# Side-chain replacements in a minibinder against a DUF433 protein

The target was a DUF433 domain-containing protein from Planctomycetota.

Target sequence: MTAAIIDRGRGPEIAGTRITVFDVLDYVQAGWDDKGIAVVLSLGTDQVRAAREYIENHPAEIQAGFQRIKERIGRGNPPEVQAKLAAARAKLRARLERARQNGGQGNGNAEHPG

Starting binder sequence: MSEKQRHLAEAMREMVRIAYPDTPPKDVSFREFLALLREDFGNDELYNEMFPGNELERSVLAFKIYKAVKEQ

Co-folded model of the target and the binder:
């Protein structure tokens, strides 16, 4: 596949994926090399390099897009939203705890293959 | 994906809709997803059981779940 950067209205993204250059940028700024970024984001190294080159060649655009993402995060979570998030977490905990106990024989597939 | 990973993806999709109501889950950034995952689960005993390993291994799993949230 050709490693290209396109924009379908979510900002510049790697063609054939839903991964934007902003998703890559977090790891670039943390000092990760291309191999590590490729492993984490399930990309080819050509795709990571294309995203890096786009970032380096479009600094004003990248800064503006990053600011928009930060604004969405920075709206914060008011108390009613926090309560809904806590409820969703409680549901997840109950499901995971049930699954853990149901699989507690160590090898849950050995005696019950179906 | 494992059953636990599917449950996590379902929960994260719901939480993304709660926290970022103006952004459909398919359009949420990995940064927004991670902020929600780390803030809500970062010091939780259950989260630590689900995400064993070093930062690389946890990042790989977090991204796998993120992909599932974005893909219907």
């Amino acid at each position: 596949m050709t490693a290209a950067i396109i924009d379908r209205g979510r900002g510049p993204e790697i063609a054939g994926t839903r991964i934007t250059v902003f998703d890559v940028l977090d790891y670039v700024q943390a000092g990760w090399d291309d191999k590590g970024i490729a492993v984490v984001l399930s990309l080819g190294t050509d795709q990571v390099r294309a995203a890096r080159e786009y970032i380096e060649n479009h600094p004003a655009e990248i800064q503006a897009g990053f600011q928009r993402i930060k604004e969405r995060i920075g709206r914060g979570n008011p108390p009613e939203v926090q309560a809904k998030l806590a409820a969703a977490r409680a549901k997840l905990r109950a499901r995971l705890e049930r699954a853990r106990q149901n699989g507690g024989q160590g090898n849950g597939n050995a005696e019950h293959p179906g | 994906m494992s059953e636990k990973q599917r449950h996590l993806a379902e929960a994260m999709r719901e939480m993304v809709r709660i926290a970022y109501p103006d952004t459909p889950p398919k359009d949420v950034s990995f940064r927004e997803f991670l902020a929600l995952l780390r803030e809500d689960f970062g010091n939780d005993e259950l989260y630590n059981e689900m995400f064993p390993g070093n930062e690389l291994e946890r990042s790989v799993l977090a991204f796998k779940i993120y992909k599932a949230v974005k893909e219907q």

All structures and effects on binding described here were computed, and none was measured.

## The second helix and the loop before it

The first step, S29A+D40E, was predicted to be neutral. In the binder's loop, Ala29 gave up the contact that serine had made with target Ile69. On the second helix, Glu40 preserved the salt bridge to target Arg89 and reached Leu85, consistent with one acid substituting for another. The starting design remained the current lead.

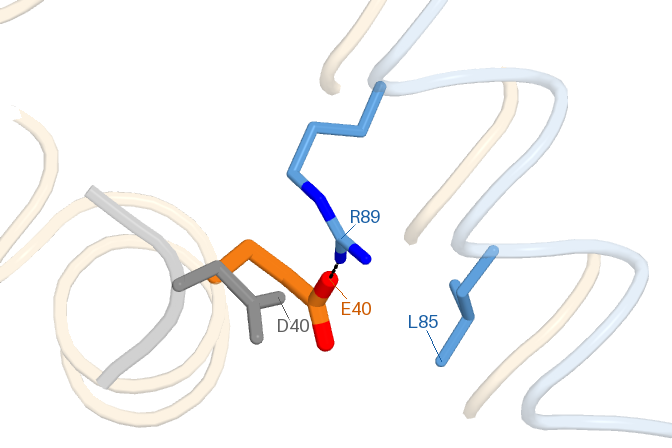
D40E beside target Leu85 and Arg89, with the old side chain in gray, the new one in orange and target residues in blue. In every panel, a dashed line is a polar contact in that particular model; the discussion ignores those that don't recur across predictions.

## Contacts along the target's C-terminal helix

Predicted binding was weaker with M15D+D27S, which was discarded. On the binder's first helix, Met15 had rested against target Leu85 and Ala88, whereas aspartate reached only Leu85. In the loop, Ser27 lost the salt bridge to target Arg10. Either a charge placed against a nonpolar surface or the missing ion pair could have accounted for the decline.

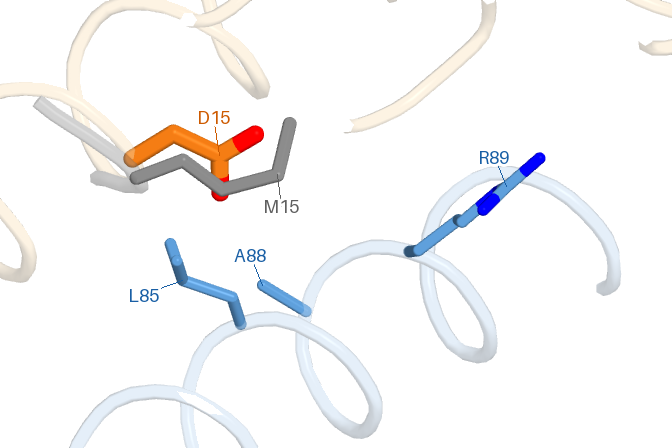
M15D with target Leu85, Ala88 and Arg89.

F41E+D44W left predicted binding essentially unchanged and was not kept. Binder Phe41 had lain against target Arg89 and Leu92, while neither new side chain found a lasting partner. Binder Asn43 and Leu46 picked up contacts on that same patch, which may have compensated.

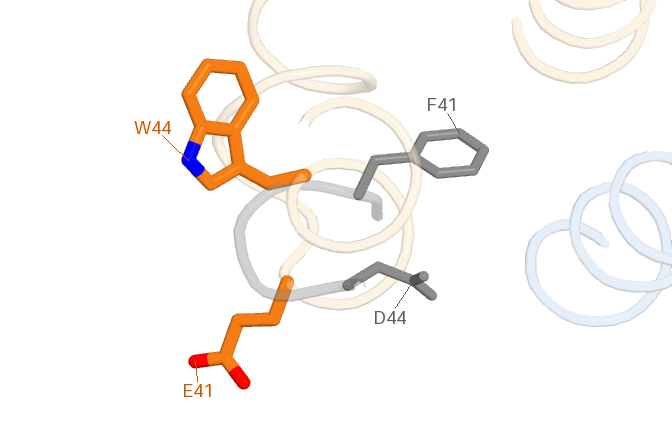
F41E+D44W, with the old binder superimposed on the new pose and no target residue near enough to be drawn.

## The loop and the binder's ends

The step S29N+K70I was also predicted to be neutral, and the current lead stood. Binder residue 29 left target Ile69 and only grazed Thr20. On the fourth helix, Ile70 lay against target Arg18 as lysine had done. Elsewhere, binder Phe30 lost its hold on target Asp23 without an evident net cost.

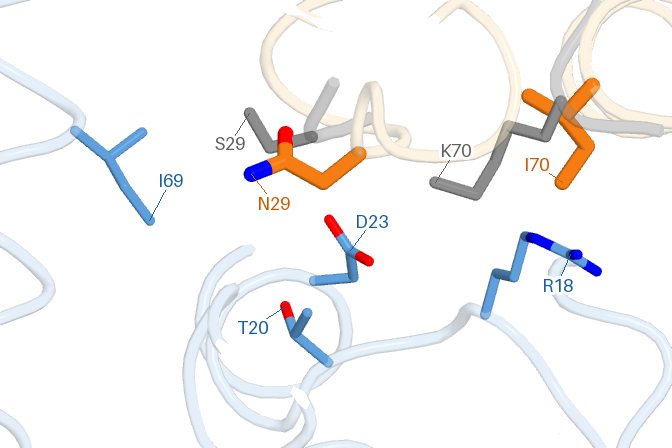
S29N+K70I with target Arg18, Thr20, Asp23 and Ile69.

K4R+K26E made no appreciable difference to predicted binding and was set aside. Binder Arg4 retained the contact with target Leu96, as suited another long, basic side chain. Binder Glu26 engaged target Arg18 with a backbone hydrogen bond, but binder Phe41 parted from target Leu92.

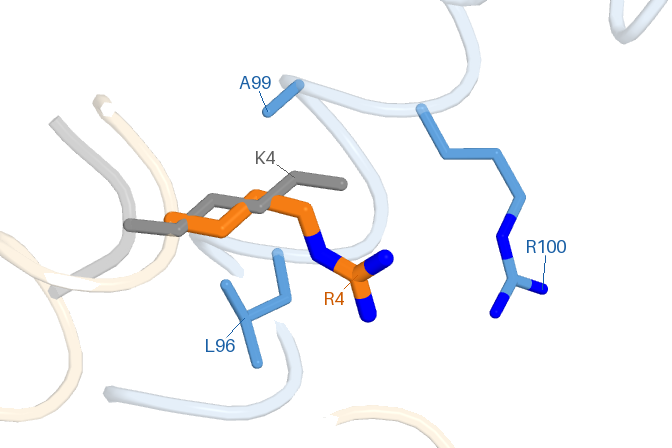
K4R near target Leu96, Ala99 and Arg100.

## The central patch and its flanks

With E14Y+R31I, predicted binding became much stronger, and this variant became the current lead. Binder Tyr14 traded a salt bridge with target Lys91 for contact with Ala88. On the second helix, Arg31 had paired with target Asp26 while lying against the nonpolar Phe66, Ile69 and Ile73. Isoleucine gave up that ion pair, stayed against Phe66 and Ile69, reached Phe22 and formed a backbone hydrogen bond to Asp23. A compact hydrophobic residue plausibly suited this patch better than a charged one, although this step could not separate the two replacements.

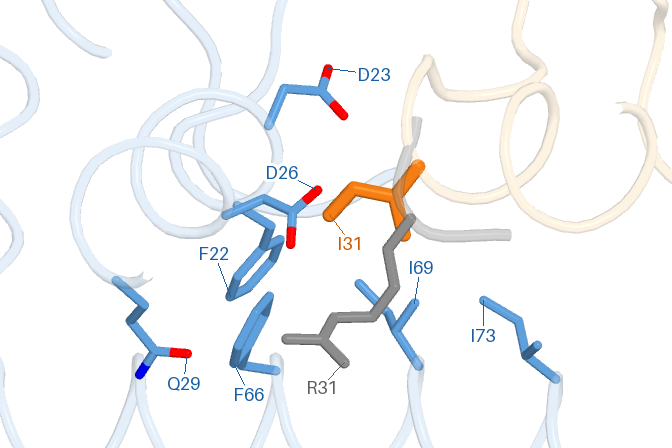
R31I among target Phe22, Asp23, Asp26, Phe66, Ile69 and Ile73.

S59H+K70I was predicted to be beneficial, and both replacements were carried forward. On the binder's fourth helix, Ser59 had touched only target Val40. Histidine also reached the target's Tyr27 and Trp32 and hydrogen-bonded to Tyr27, as a polar ring is well equipped to do. Binder Ile70 stayed against target Arg18 without lysine's repelling charge. Because K70I had earlier been part of a neutral pair, histidine seemed the likelier contributor, though it was not tested alone.

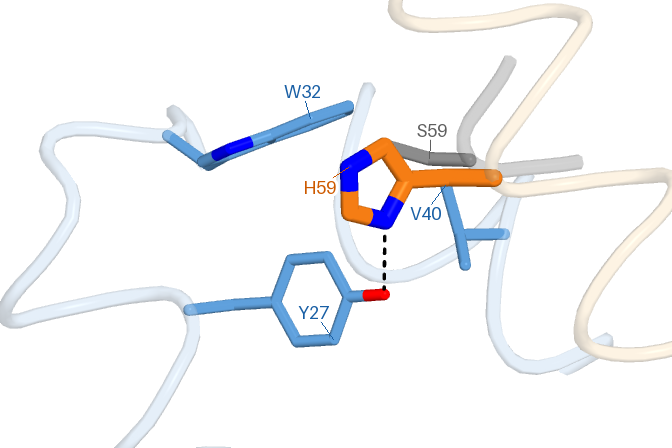
S59H with target Tyr27, Trp32 and Val40.

The next step, K26G+M50I, had a neutral predicted effect and was not adopted. Binder Gly26 lost the backbone hydrogen bond to target Arg18, while Ile50, on the third helix, took over methionine's contact with target Leu96. That surface apparently accepted either nonpolar side chain.

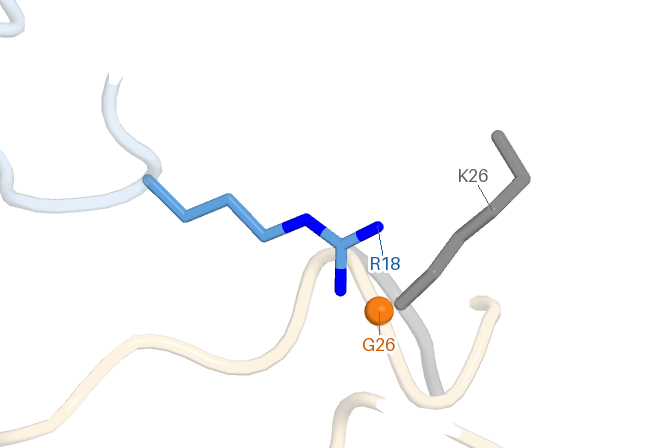
K26G beside target Arg18.

I31D+L46A was predicted to be strongly deleterious and was rejected. Binder Ile31 had contacted target Asp26 and Phe66 and hydrogen-bonded through its backbone to Asp23. Aspartate lost these interactions and set a negative charge beside Asp26. The binder shifted on the target, and its residue 46 moved from target Arg93 to Leu96 and Arg100. Repulsion and lost nonpolar contact at position 31 were a likely cause, but shortening Leu46 may have contributed.

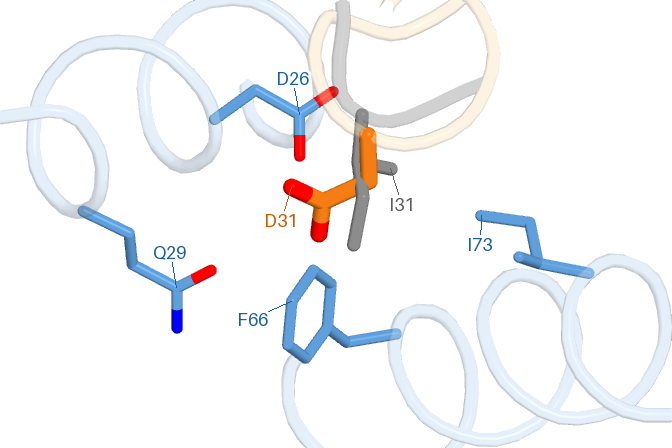
I31D with target Asp26, Gln29, Phe66 and Ile73, the old binder superimposed on the new pose.

Predicted binding was also much weaker for I31A+I70Y, leaving the current lead in place. Binder Ala31 kept the backbone hydrogen bond to target Asp23 but no longer reached Asp26 or Phe66, while binder Tyr70 maintained contact with target Arg18. Although a cost from tyrosine could not be excluded, the result suggested that position 31 needed side-chain bulk as well as its backbone bond.

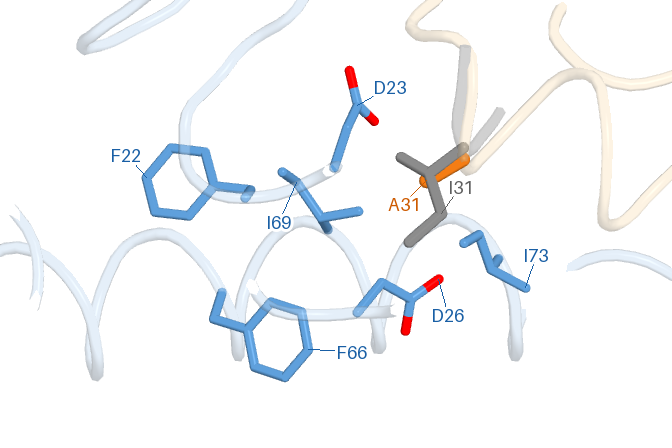
I31A among target Phe22, Asp23, Asp26, Phe66, Ile69 and Ile73.

## The surface around target Leu85

Y14E+D40V was predicted to be beneficial and gave the next current lead. Restoring binder Glu14 recovered the salt bridge to target Lys91 while keeping contact with Ala88. Binder Val40 retained the backbone hydrogen bond to target Arg89 and settled against both Leu85 and Arg89, whose aliphatic stem can accommodate a nonpolar neighbour. Nearby, binder Glu39 gained hydrogen bonds to target Asn77. Either replacement could have supplied the gain, but the dispensability of Tyr14 pointed to Ile31 as the source of their earlier joint improvement.

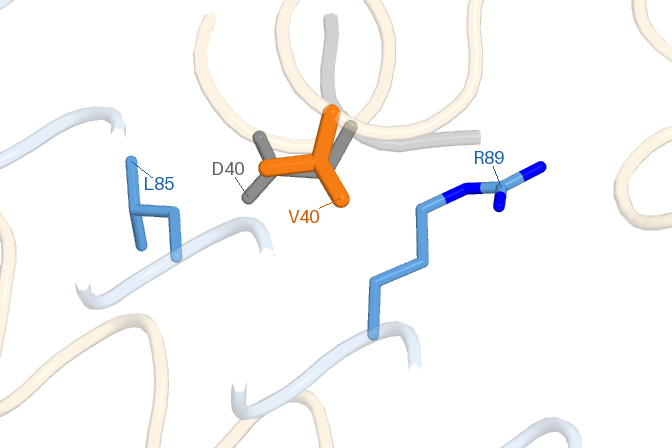
D40V beside target Leu85 and Arg89.

## The loop facing target Arg10 and Arg18

K26R+E45K was neutral in the predictions and was not retained. Binder Arg26 reproduced both lysine's backbone hydrogen bond to target Arg18 and the closeness of their positive charges. On the third helix, Glu45 had only brushed target Arg93, so reversing its charge probably disturbed little.

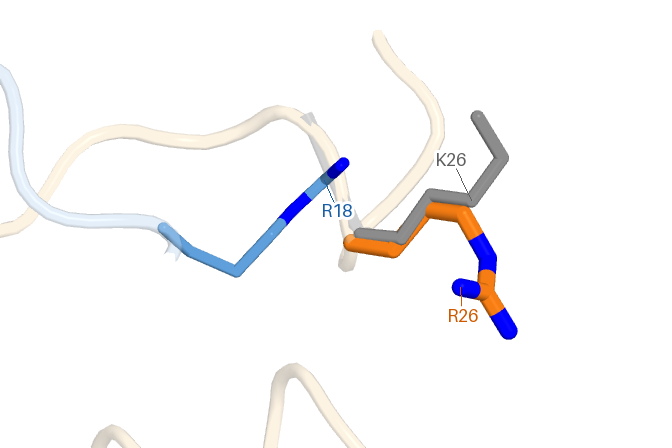
K26R beside target Arg18.

The related step K26R+S29A likewise left predicted binding, and the current lead, unchanged. The backbone bond to target Arg18 persisted, and binder Ala29, like serine before it, merely skimmed target Arg10 and Asp23.

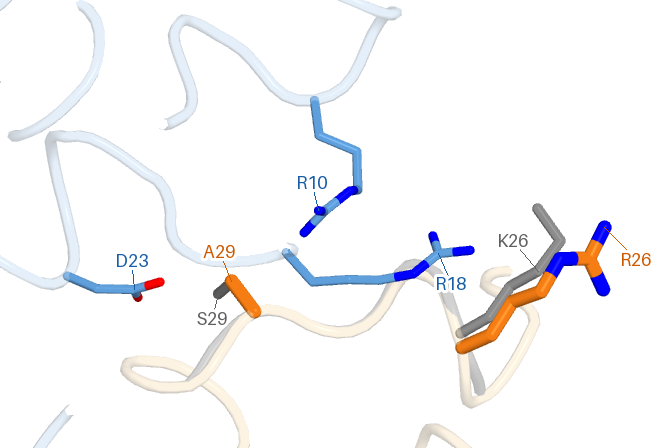
K26R+S29A with target Arg10, Arg18 and Asp23.

S29W+I31F was predicted to be neutral and was not carried forward. Binder Trp29 hydrogen-bonded to the backbone of target Arg10 and leaned on Arg10, Thr20 and Ile69. Binder Phe31 kept isoleucine's partners and added target Phe22. The patch thus appeared to tolerate an aromatic ring, but the contacts did not explain why the broader footprint brought no gain.

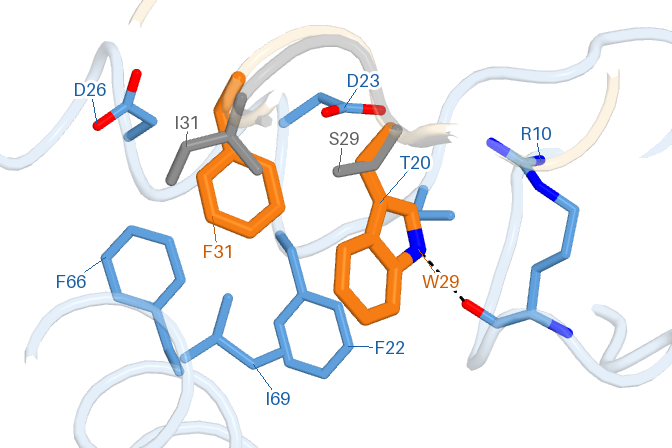
S29W+I31F with target Arg10, Thr20, Phe22, Asp23, Asp26, Phe66 and Ile69.

## The third and fourth helices

Predicted binding held steady with L46E+I70Q, and the current lead was kept. Binder Leu46 had lain along target Arg89 and Arg93. Glutamate formed a salt bridge with Arg93, perhaps offset by the loss of the one between binder Glu49 and target Arg100. Binder Gln70 largely withdrew from target Arg18.

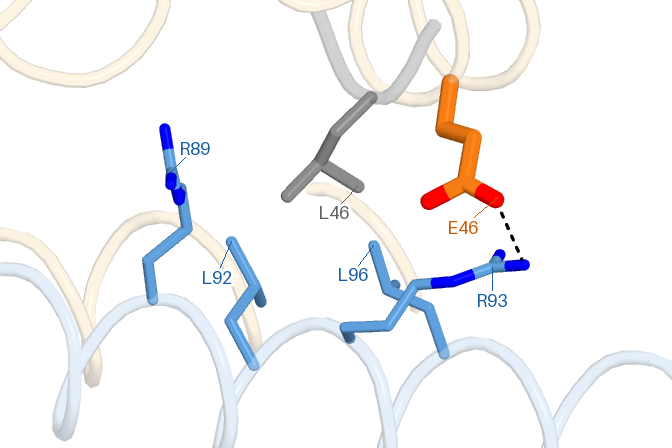
L46E with target Arg89, Leu92, Arg93 and Leu96.

For E39A+F63S, the prediction was again neutral, and neither replacement was adopted. Binder Ala39 lost the hydrogen bonds to target Asn77. Binder Phe63 had covered target Ile19, Val40, Leu41 and Ser42, whereas serine touched only Val40 and hydrogen-bonded to its backbone. A new bond from binder Lys67 to target Ser42 may have helped, but the contacts did not fully explain this tolerance.

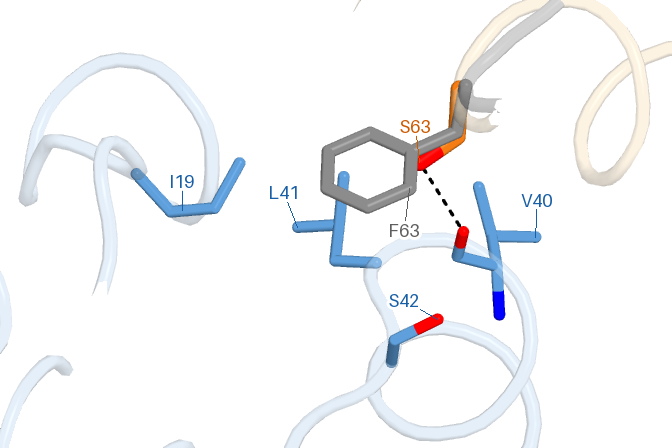
F63S with target Ile19, Val40, Leu41 and Ser42.

## The interface as a whole

The best design overall carried R31I+D40V+S59H+K70I, and its predicted binding was much stronger than that of the start, with a confidently modelled interface.

Final binder sequence: MSEKQRHLAEAMREMVRIAYPDTPPKDVSFIEFLALLREVFGNDELYNEMFPGNELERHVLAFKIYKAVIEQ

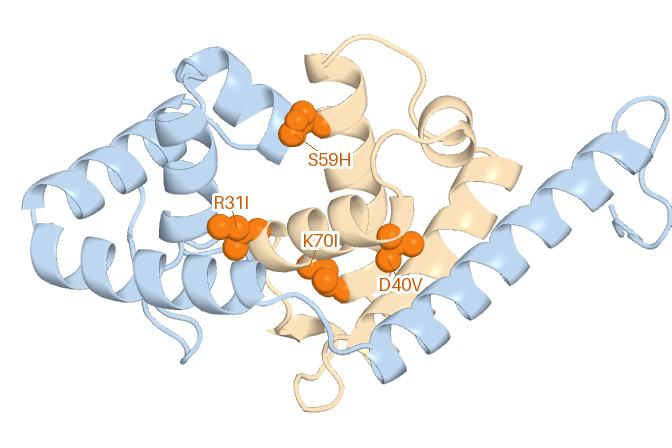
The final complex, with the target in pale blue, the binder in pale orange and side chains differing from the start as orange spheres.

The predictions most clearly favored a sizeable hydrophobic residue at binder position 31, against target Phe66, Ile69 and Ile73. Isoleucine and phenylalanine both served, whereas variants with arginine, alanine or aspartate fared far worse. They also favored a polar ring such as histidine at binder position 59, beside target Tyr27 and Trp32. Along the target's C-terminal helix, the preferred binder placed nonpolar Met15 and Val40 near target Leu85, and acidic Glu14 opposite target Lys91. Because replacements came in pairs, these assignments remained inferences.

Binder positions 26 and 29 tolerated varied side chains, position 70 accepted uncharged isoleucine or glutamine near target Arg18, and even the binder's Phe41 and Phe63 could be replaced in neutral pairs. The features to avoid, as far as the predictions showed, were a small or charged residue at binder position 31, and an acid at position 15 combined with the loss of binder Asp27.